Interviewer: The target is a TIGR03618 family F420-dependent PPOX class oxidoreductase from a Chloroflexota bacterium.

Target sequence: MSDMSTDEQRQFLESHRLAVLGVQREGKPPHLSPVYYVVDGNDLLVSVTKTRAKTKLIERAGRLSLCVLDEHFPFRYLRVEGPASLENDGAVELMMRVGDKMQGRPLPDSARPNIEERARNEQRIVLRIKPQSYYP

Starting minibinder sequence: GESMEELIDELLEALDKGKYKNSPKFEKNIDRLYKKAKEYGDPKIEDLMYMIIYAAFVAENTDDPAQEQYAVIDIKQKLKEMRKKLNS

Designer: Every structure and effect discussed here is predicted, and none comes from measurement.

Interviewer: What happens with Tyr50→Ser in the binder's helix 3, plus Pro65→Ser and Tyr70→Phe in helix 4?

Designer: Predicted affinity increases greatly, and this candidate becomes the parent sequence. Ser50 trades packing on target Phe75 for a hydrogen bond to the backbone of target Glu71. Pro65 bonded to target Arg118 through its backbone and rested on Glu122, whereas Ser65 hydrogen-bonds to both. Phe70 stays against target Tyr36 and Val98 but exchanges Met102 for Met95. That greasy patch plausibly suits a ring without a hydroxyl, though no substitution can be credited alone.

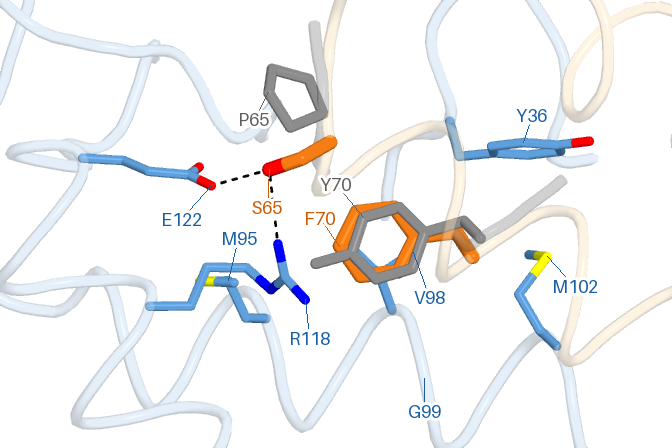
Tyr70→Phe and Pro65→Ser near target Tyr36, Met95, Val98, Arg118 and Glu122, with old side chains gray, new ones orange and target residues blue. In every panel, a dashed line is a polar contact in that particular model; the text goes by what most predictions agree on, which may be fewer bonds.

Interviewer: What about Gln69→Leu and Gln77→Ala, both in helix 4?

Designer: The modelled interaction gets much stronger, so both join the parent sequence. Leu69 packs against target Arg118, where glutamine made a hydrogen bond. Ala77 still touches target Gln103 but gives up a hydrogen bond to Arg105, and binder Ile73 now reaches target Leu107. Nonpolar packing may be worth more here than those polar contacts.

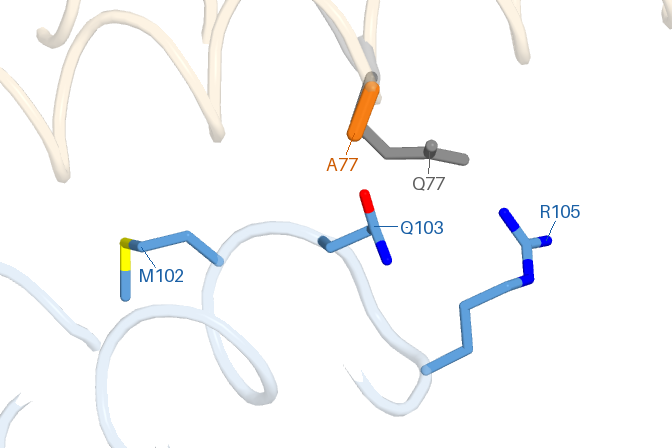
Gln77→Ala beside target Met102, Gln103 and Arg105.

Interviewer: And Ser65→His, Leu69→His and Phe70→Leu along the same helix?

Designer: Together they are predicted to be severely damaging. The parent uses these positions to hydrogen-bond to target Glu122 and pack on Arg118, Tyr36, Met95 and Val98. This candidate cannot be placed reliably on the target, so its contacts offer no explanation.

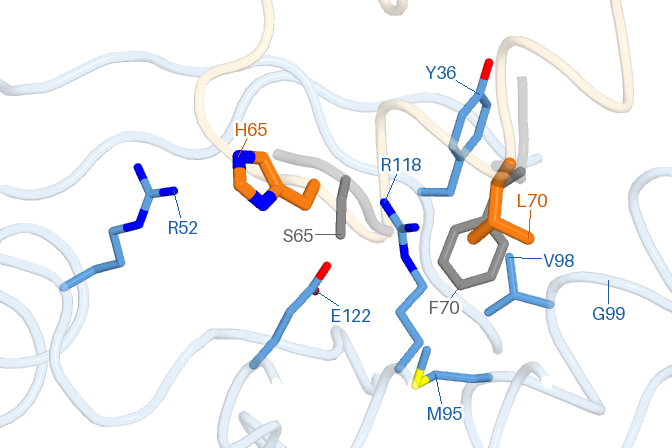
Phe70→Leu and Ser65→His with target Tyr36, Met95, Val98, Arg118 and Glu122.

Interviewer: How do Met51→Leu in helix 3 and Gln67→Met in helix 4 fare?

Designer: The pair ranks far lower. Leu51 keeps target His72 but loses Glu71. Met67 lies against target Pro34, Val35 and Tyr36, but cannot reproduce the glutamine's hydrogen bonds to the backbone of Tyr36 and Ser47. Leaving those strand groups unpaired may be costly. Binder Ser50 and Tyr54 also lose their hold on target Glu71.

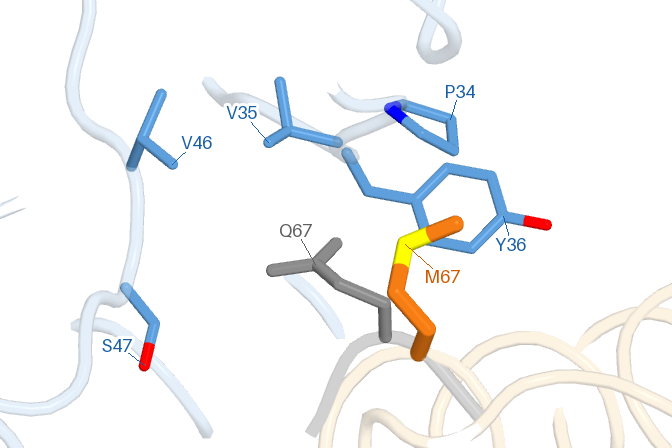
Gln67→Met against target Pro34, Val35, Tyr36 and Ser47.

Interviewer: Suppose helix 3 takes Asp47→Asn, Met51→Ala and Val58→Ala.

Designer: That is predicted to be neutral, and the parent sequence stays. Asn47 touches target His72 as aspartate did. Ala51 keeps target Glu71 but loses His72, while Ala58 shifts from target Tyr36 to Leu18. Apparently neither the charge at 47 nor the bulk at 51 and 58 is essential.

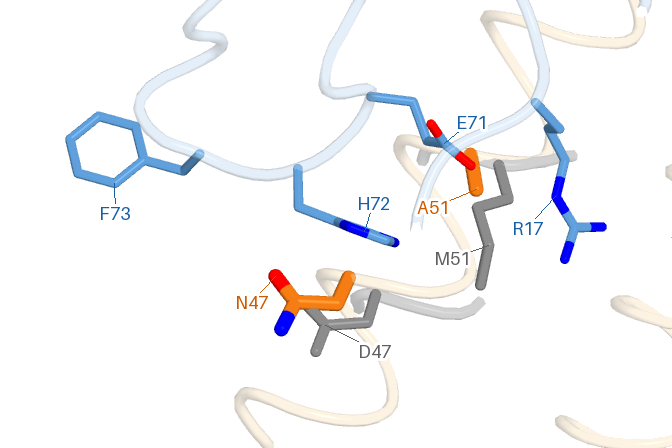
Met51→Ala and Asp47→Asn near target Glu71 and His72.

Interviewer: What follows from Tyr54→Asp in helix 3, with Ala66→Phe and Lys78→Asn in helix 4?

Designer: Predicted affinity decreases sharply. Tyr54 packed on target Leu18, Glu71 and Phe75, whereas Asp54 puts a negative charge beside Glu71. Ala66 only grazed the target, while Phe66 presses against its Met95, Arg118, Ala119, Glu122 and Arg124. Asn78 loses the lysine's hydrogen bond to the target Met102 backbone, though it also removes a positive charge near Arg17. Repulsion at 54 and crowding at 66 are both plausible causes.

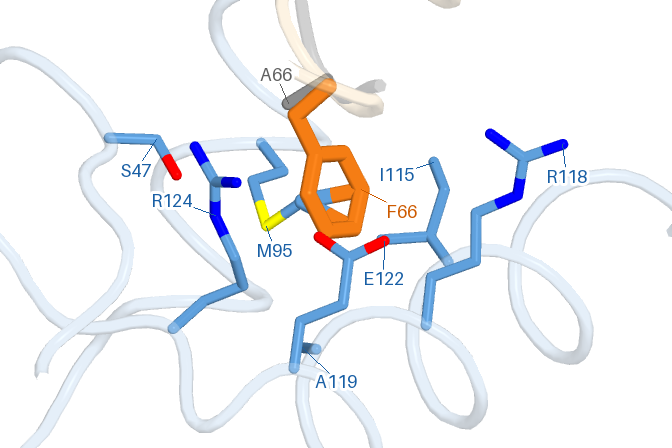
Ala66→Phe among target Met95, Arg118, Ala119, Glu122 and Arg124.

Interviewer: How about Asp47→His and Ser50→Glu in helix 3, with Leu69→Lys in helix 4?

Designer: The combination is predicted to be strongly deleterious. His47 adds a hydrogen bond to its packing on target His72. Glu50 bonds to His72 too, replacing the serine's bond to the target Glu71 backbone, while binder Met51 loses His72. Lys69 still packs on target Arg118, but brings a positive charge toward it, which may outweigh the new bonds.

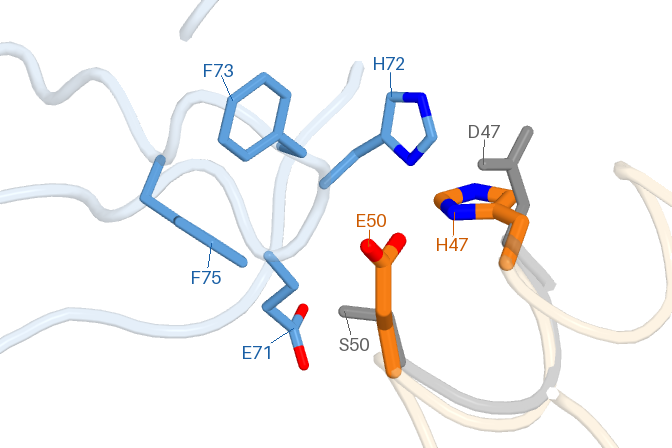
Ser50→Glu and Asp47→His beside target Glu71, His72 and Phe75.

Interviewer: What do Tyr54→Ala in helix 3 and Ser65→Pro in helix 4 do?

Designer: They are predicted to be tolerated, ranking about level with the parent sequence, which is retained. Ala54 keeps target Glu71 but loses Leu18 and Phe75. Pro65 packs on target Glu122 instead of hydrogen-bonding to it. Unless the effects cancel, both the ring at 54 and the hydroxyl at 65 seem dispensable.

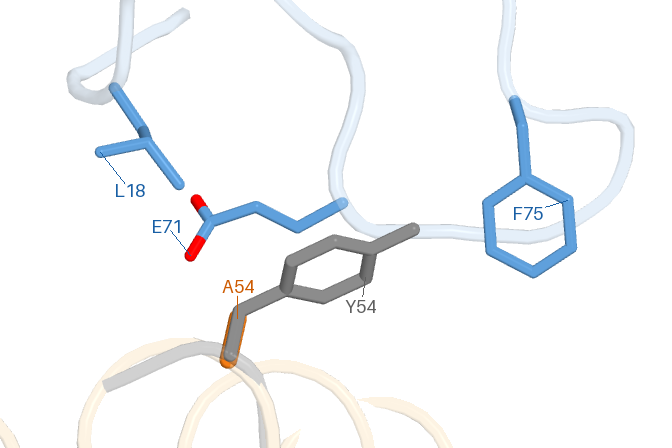
Tyr54→Ala facing target Leu18, Glu71 and Phe75.

Interviewer: And Phe70→Glu with Asp74→Glu, in helix 4?

Designer: The modelled interaction gets much weaker. Glu70 still touches target Tyr36 and Val98 but loses Met95, and a carboxylate probably suits this hydrophobic patch poorly. Glu74 preserves the aspartate's salt bridge to target Arg17, along with its awkward closeness to the acidic Glu71. Binder Gln67 also loses its bond to the target Ser47 backbone.

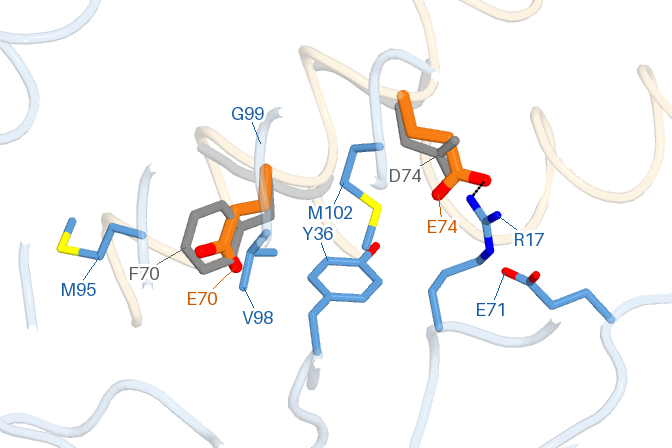
Phe70→Glu and Asp74→Glu with target Arg17, Tyr36, Glu71, Met95 and Val98.

Interviewer: What about Gln67→Phe and Phe70→Val in that helix?

Designer: This candidate ranks far lower. It removes both the amide that bonds to the backbone of target Tyr36 and Ser47 and the ring that covers target Met95 and Val98. No dependable binding arrangement emerges, so the new contacts are unknown.

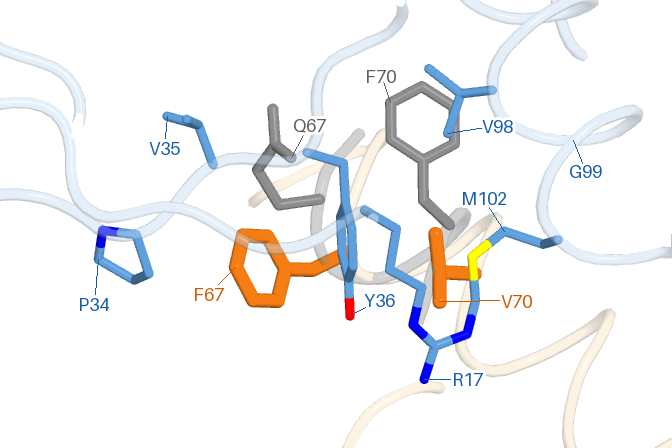
Gln67→Phe and Phe70→Val near target Val35, Tyr36 and Val98.

Interviewer: What does Ala66→Pro do alone, near the start of helix 4?

Designer: It is predicted to be very damaging. Alanine only brushed target Ser47, Met95 and Arg124, while proline packs on Ser47 and Arg124. Binder Asp64 gains a salt bridge to target Lys54, but binder Ile73 loses target Leu107. The contacts hardly account for so large a drop. Proline's rigid ring may crowd this spot or alter how the helix sits.

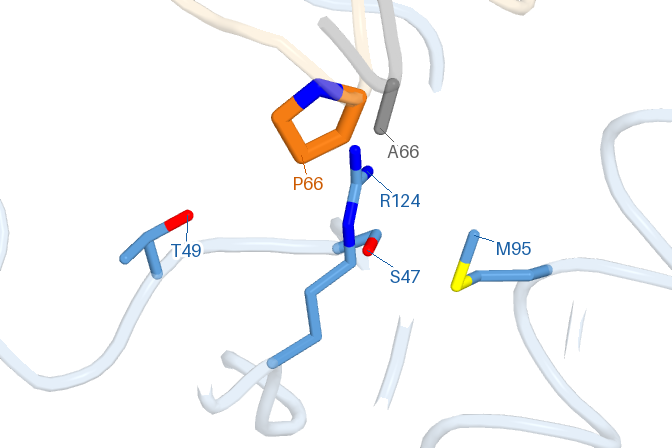
Ala66→Pro beside target Ser47, Met95 and Arg124.

Interviewer: And Ala66→Glu with Ala77→Val, further along helix 4?

Designer: Predicted affinity decreases steeply. Glu66 hydrogen-bonds to target Ser47, packs on Met95 and forms a salt bridge with Arg124. Val77 touches target Gln103 as alanine did. Meanwhile, binder Ser50, Tyr54 and Val58 lose contacts with target Glu71, Phe75 and Tyr36, respectively. Phenylalanine, proline and glutamate at 66 all appear in much lower-ranked candidates, suggesting little room there, although only proline is tested alone.

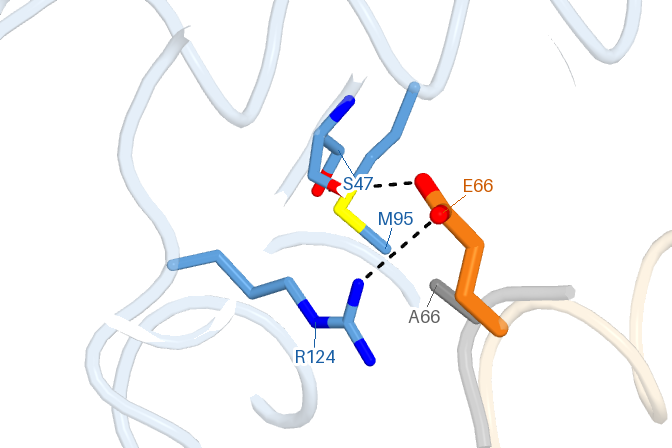
Ala66→Glu with target Ser47, Met95 and Arg124.

Interviewer: What comes of Asp31→Lys in helix 2?

Designer: The charge reversal is predicted to be neutral and is not carried forward. Neither side chain makes a lasting contact with the target, which probably explains the indifference.

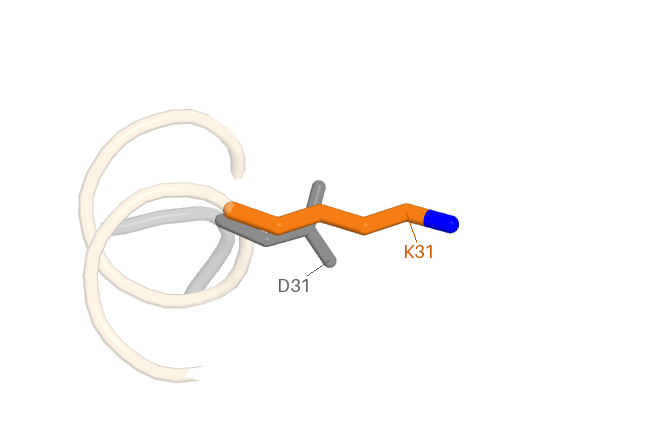
Asp31→Lys, with no target residue near enough to draw.

Interviewer: How do Val58→Leu in helix 3 and Leu69→Ile in helix 4 compare with the parent sequence?

Designer: The modelled interaction gets weaker. Leu58 adds target Pro34 to the valine's contact with Tyr36, and Ile69 packs on target Arg118 as leucine did. However, binder Ser50 and Lys78 lose their hydrogen bonds to the target backbone, and binder Tyr54 leaves target Phe75. Extra bulk at 58 or different branching at 69 may shift the fit.

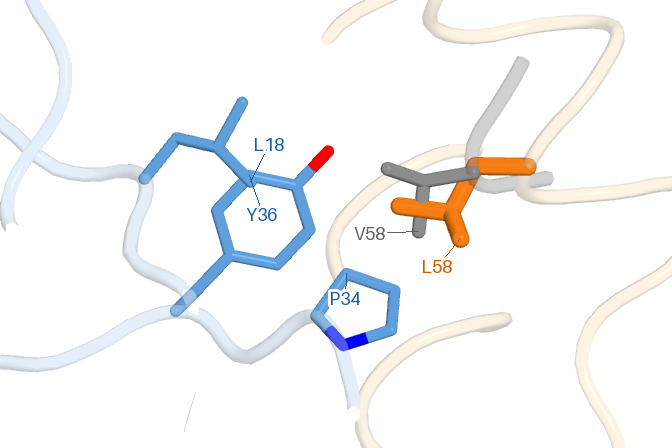
Val58→Leu next to target Leu18, Pro34 and Tyr36.

Interviewer: What about Asp74→Gly in helix 4?

Designer: It is predicted to be beneficial and enters the parent sequence. Asp74 formed a salt bridge with target Arg17 and packed on Met102, but also sat near the negative Glu71. Gly74 only skims Arg17 and Met102. Binder Ser50 gains contact with target His72, while binder Lys78 loses its bond to the target Met102 backbone. Removing the acid may relieve repulsion or crowding that costs more than the salt bridge provides.

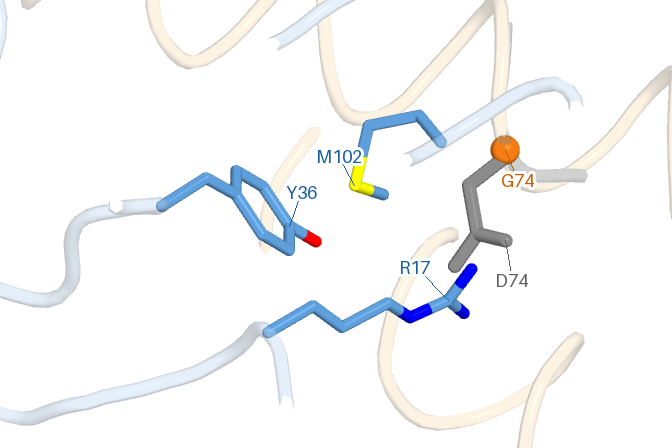
Asp74→Gly near target Arg17, Tyr36 and Met102.

Interviewer: And Tyr54→Gly in helix 3, with Asp64→Thr in the loop before helix 4?

Designer: Together they are predicted to be highly deleterious. Gly54 gives up the packing on target Leu18 and Phe75 and scarcely reaches Glu71. Thr64 loses the salt bridge to target Arg124. Since alanine at 54 appears tolerated, that lost bridge or glycine's loosening of helix 3 is a likelier cause than the missing ring.

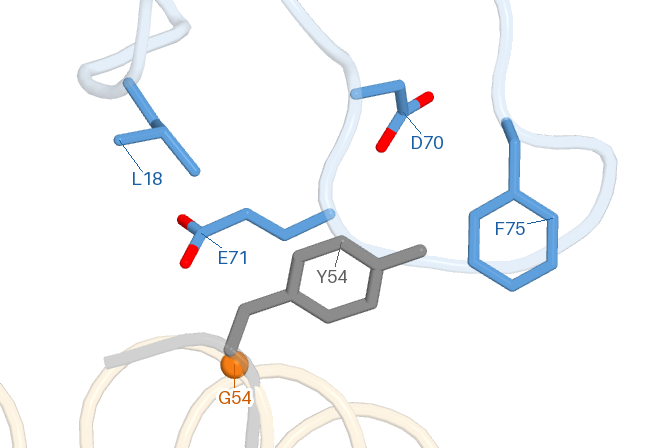
Tyr54→Gly facing target Leu18, Glu71 and Phe75.

Interviewer: Which design is best overall?

Designer: The one carrying Tyr50→Ser, Pro65→Ser, Gln69→Leu, Tyr70→Phe, Asp74→Gly and Gln77→Ala. It ranks far higher than the start, with a confidently predicted interface.

Final sequence: GESMEELIDELLEALDKGKYKNSPKFEKNIDRLYKKAKEYGDPKIEDLMSMIIYAAFVAENTDDSAQELFAVIGIKAKLKEMRKKLNS

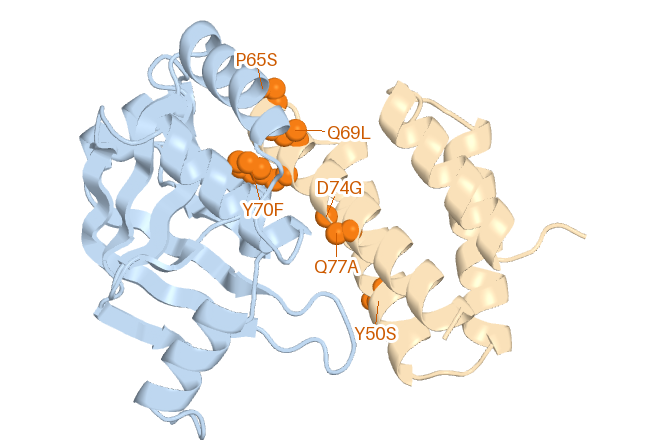
The final complex, with the target pale blue, the binder pale orange and side chains that differ from the start as orange spheres.

Interviewer: What does this target want from a binder?

Designer: The predictions favor an interface centered on helix 4. They favor an aromatic ring at 70 against target Tyr36, Met95 and Val98, leucine at 69 against target Ile115 and Arg118, and a hydrophobic Ile73 against target Met102, Gln103 and Leu107. Binder Gln67 supplies an amide for the backbone of target Tyr36 and Ser47, and binder Asp64 an acid for target Arg124. Small residues suit the gaps: alanine at 66 and 77, glycine at 74, and serine or proline at 65.

Helix 3 seems more forgiving. Its Ser50 bonds to the target Glu71 backbone, and alanine appears acceptable at 51, 54 and 58.

The predictions argue against proline or bulk at 66, charge at 69 or 70, losing the amide at 67, glycine at 54, and acids at 54 or 74 near target Glu71. Only the effects of proline at 66 and of removing the acid at 74 are isolated, and the rest is inferred from combined substitutions.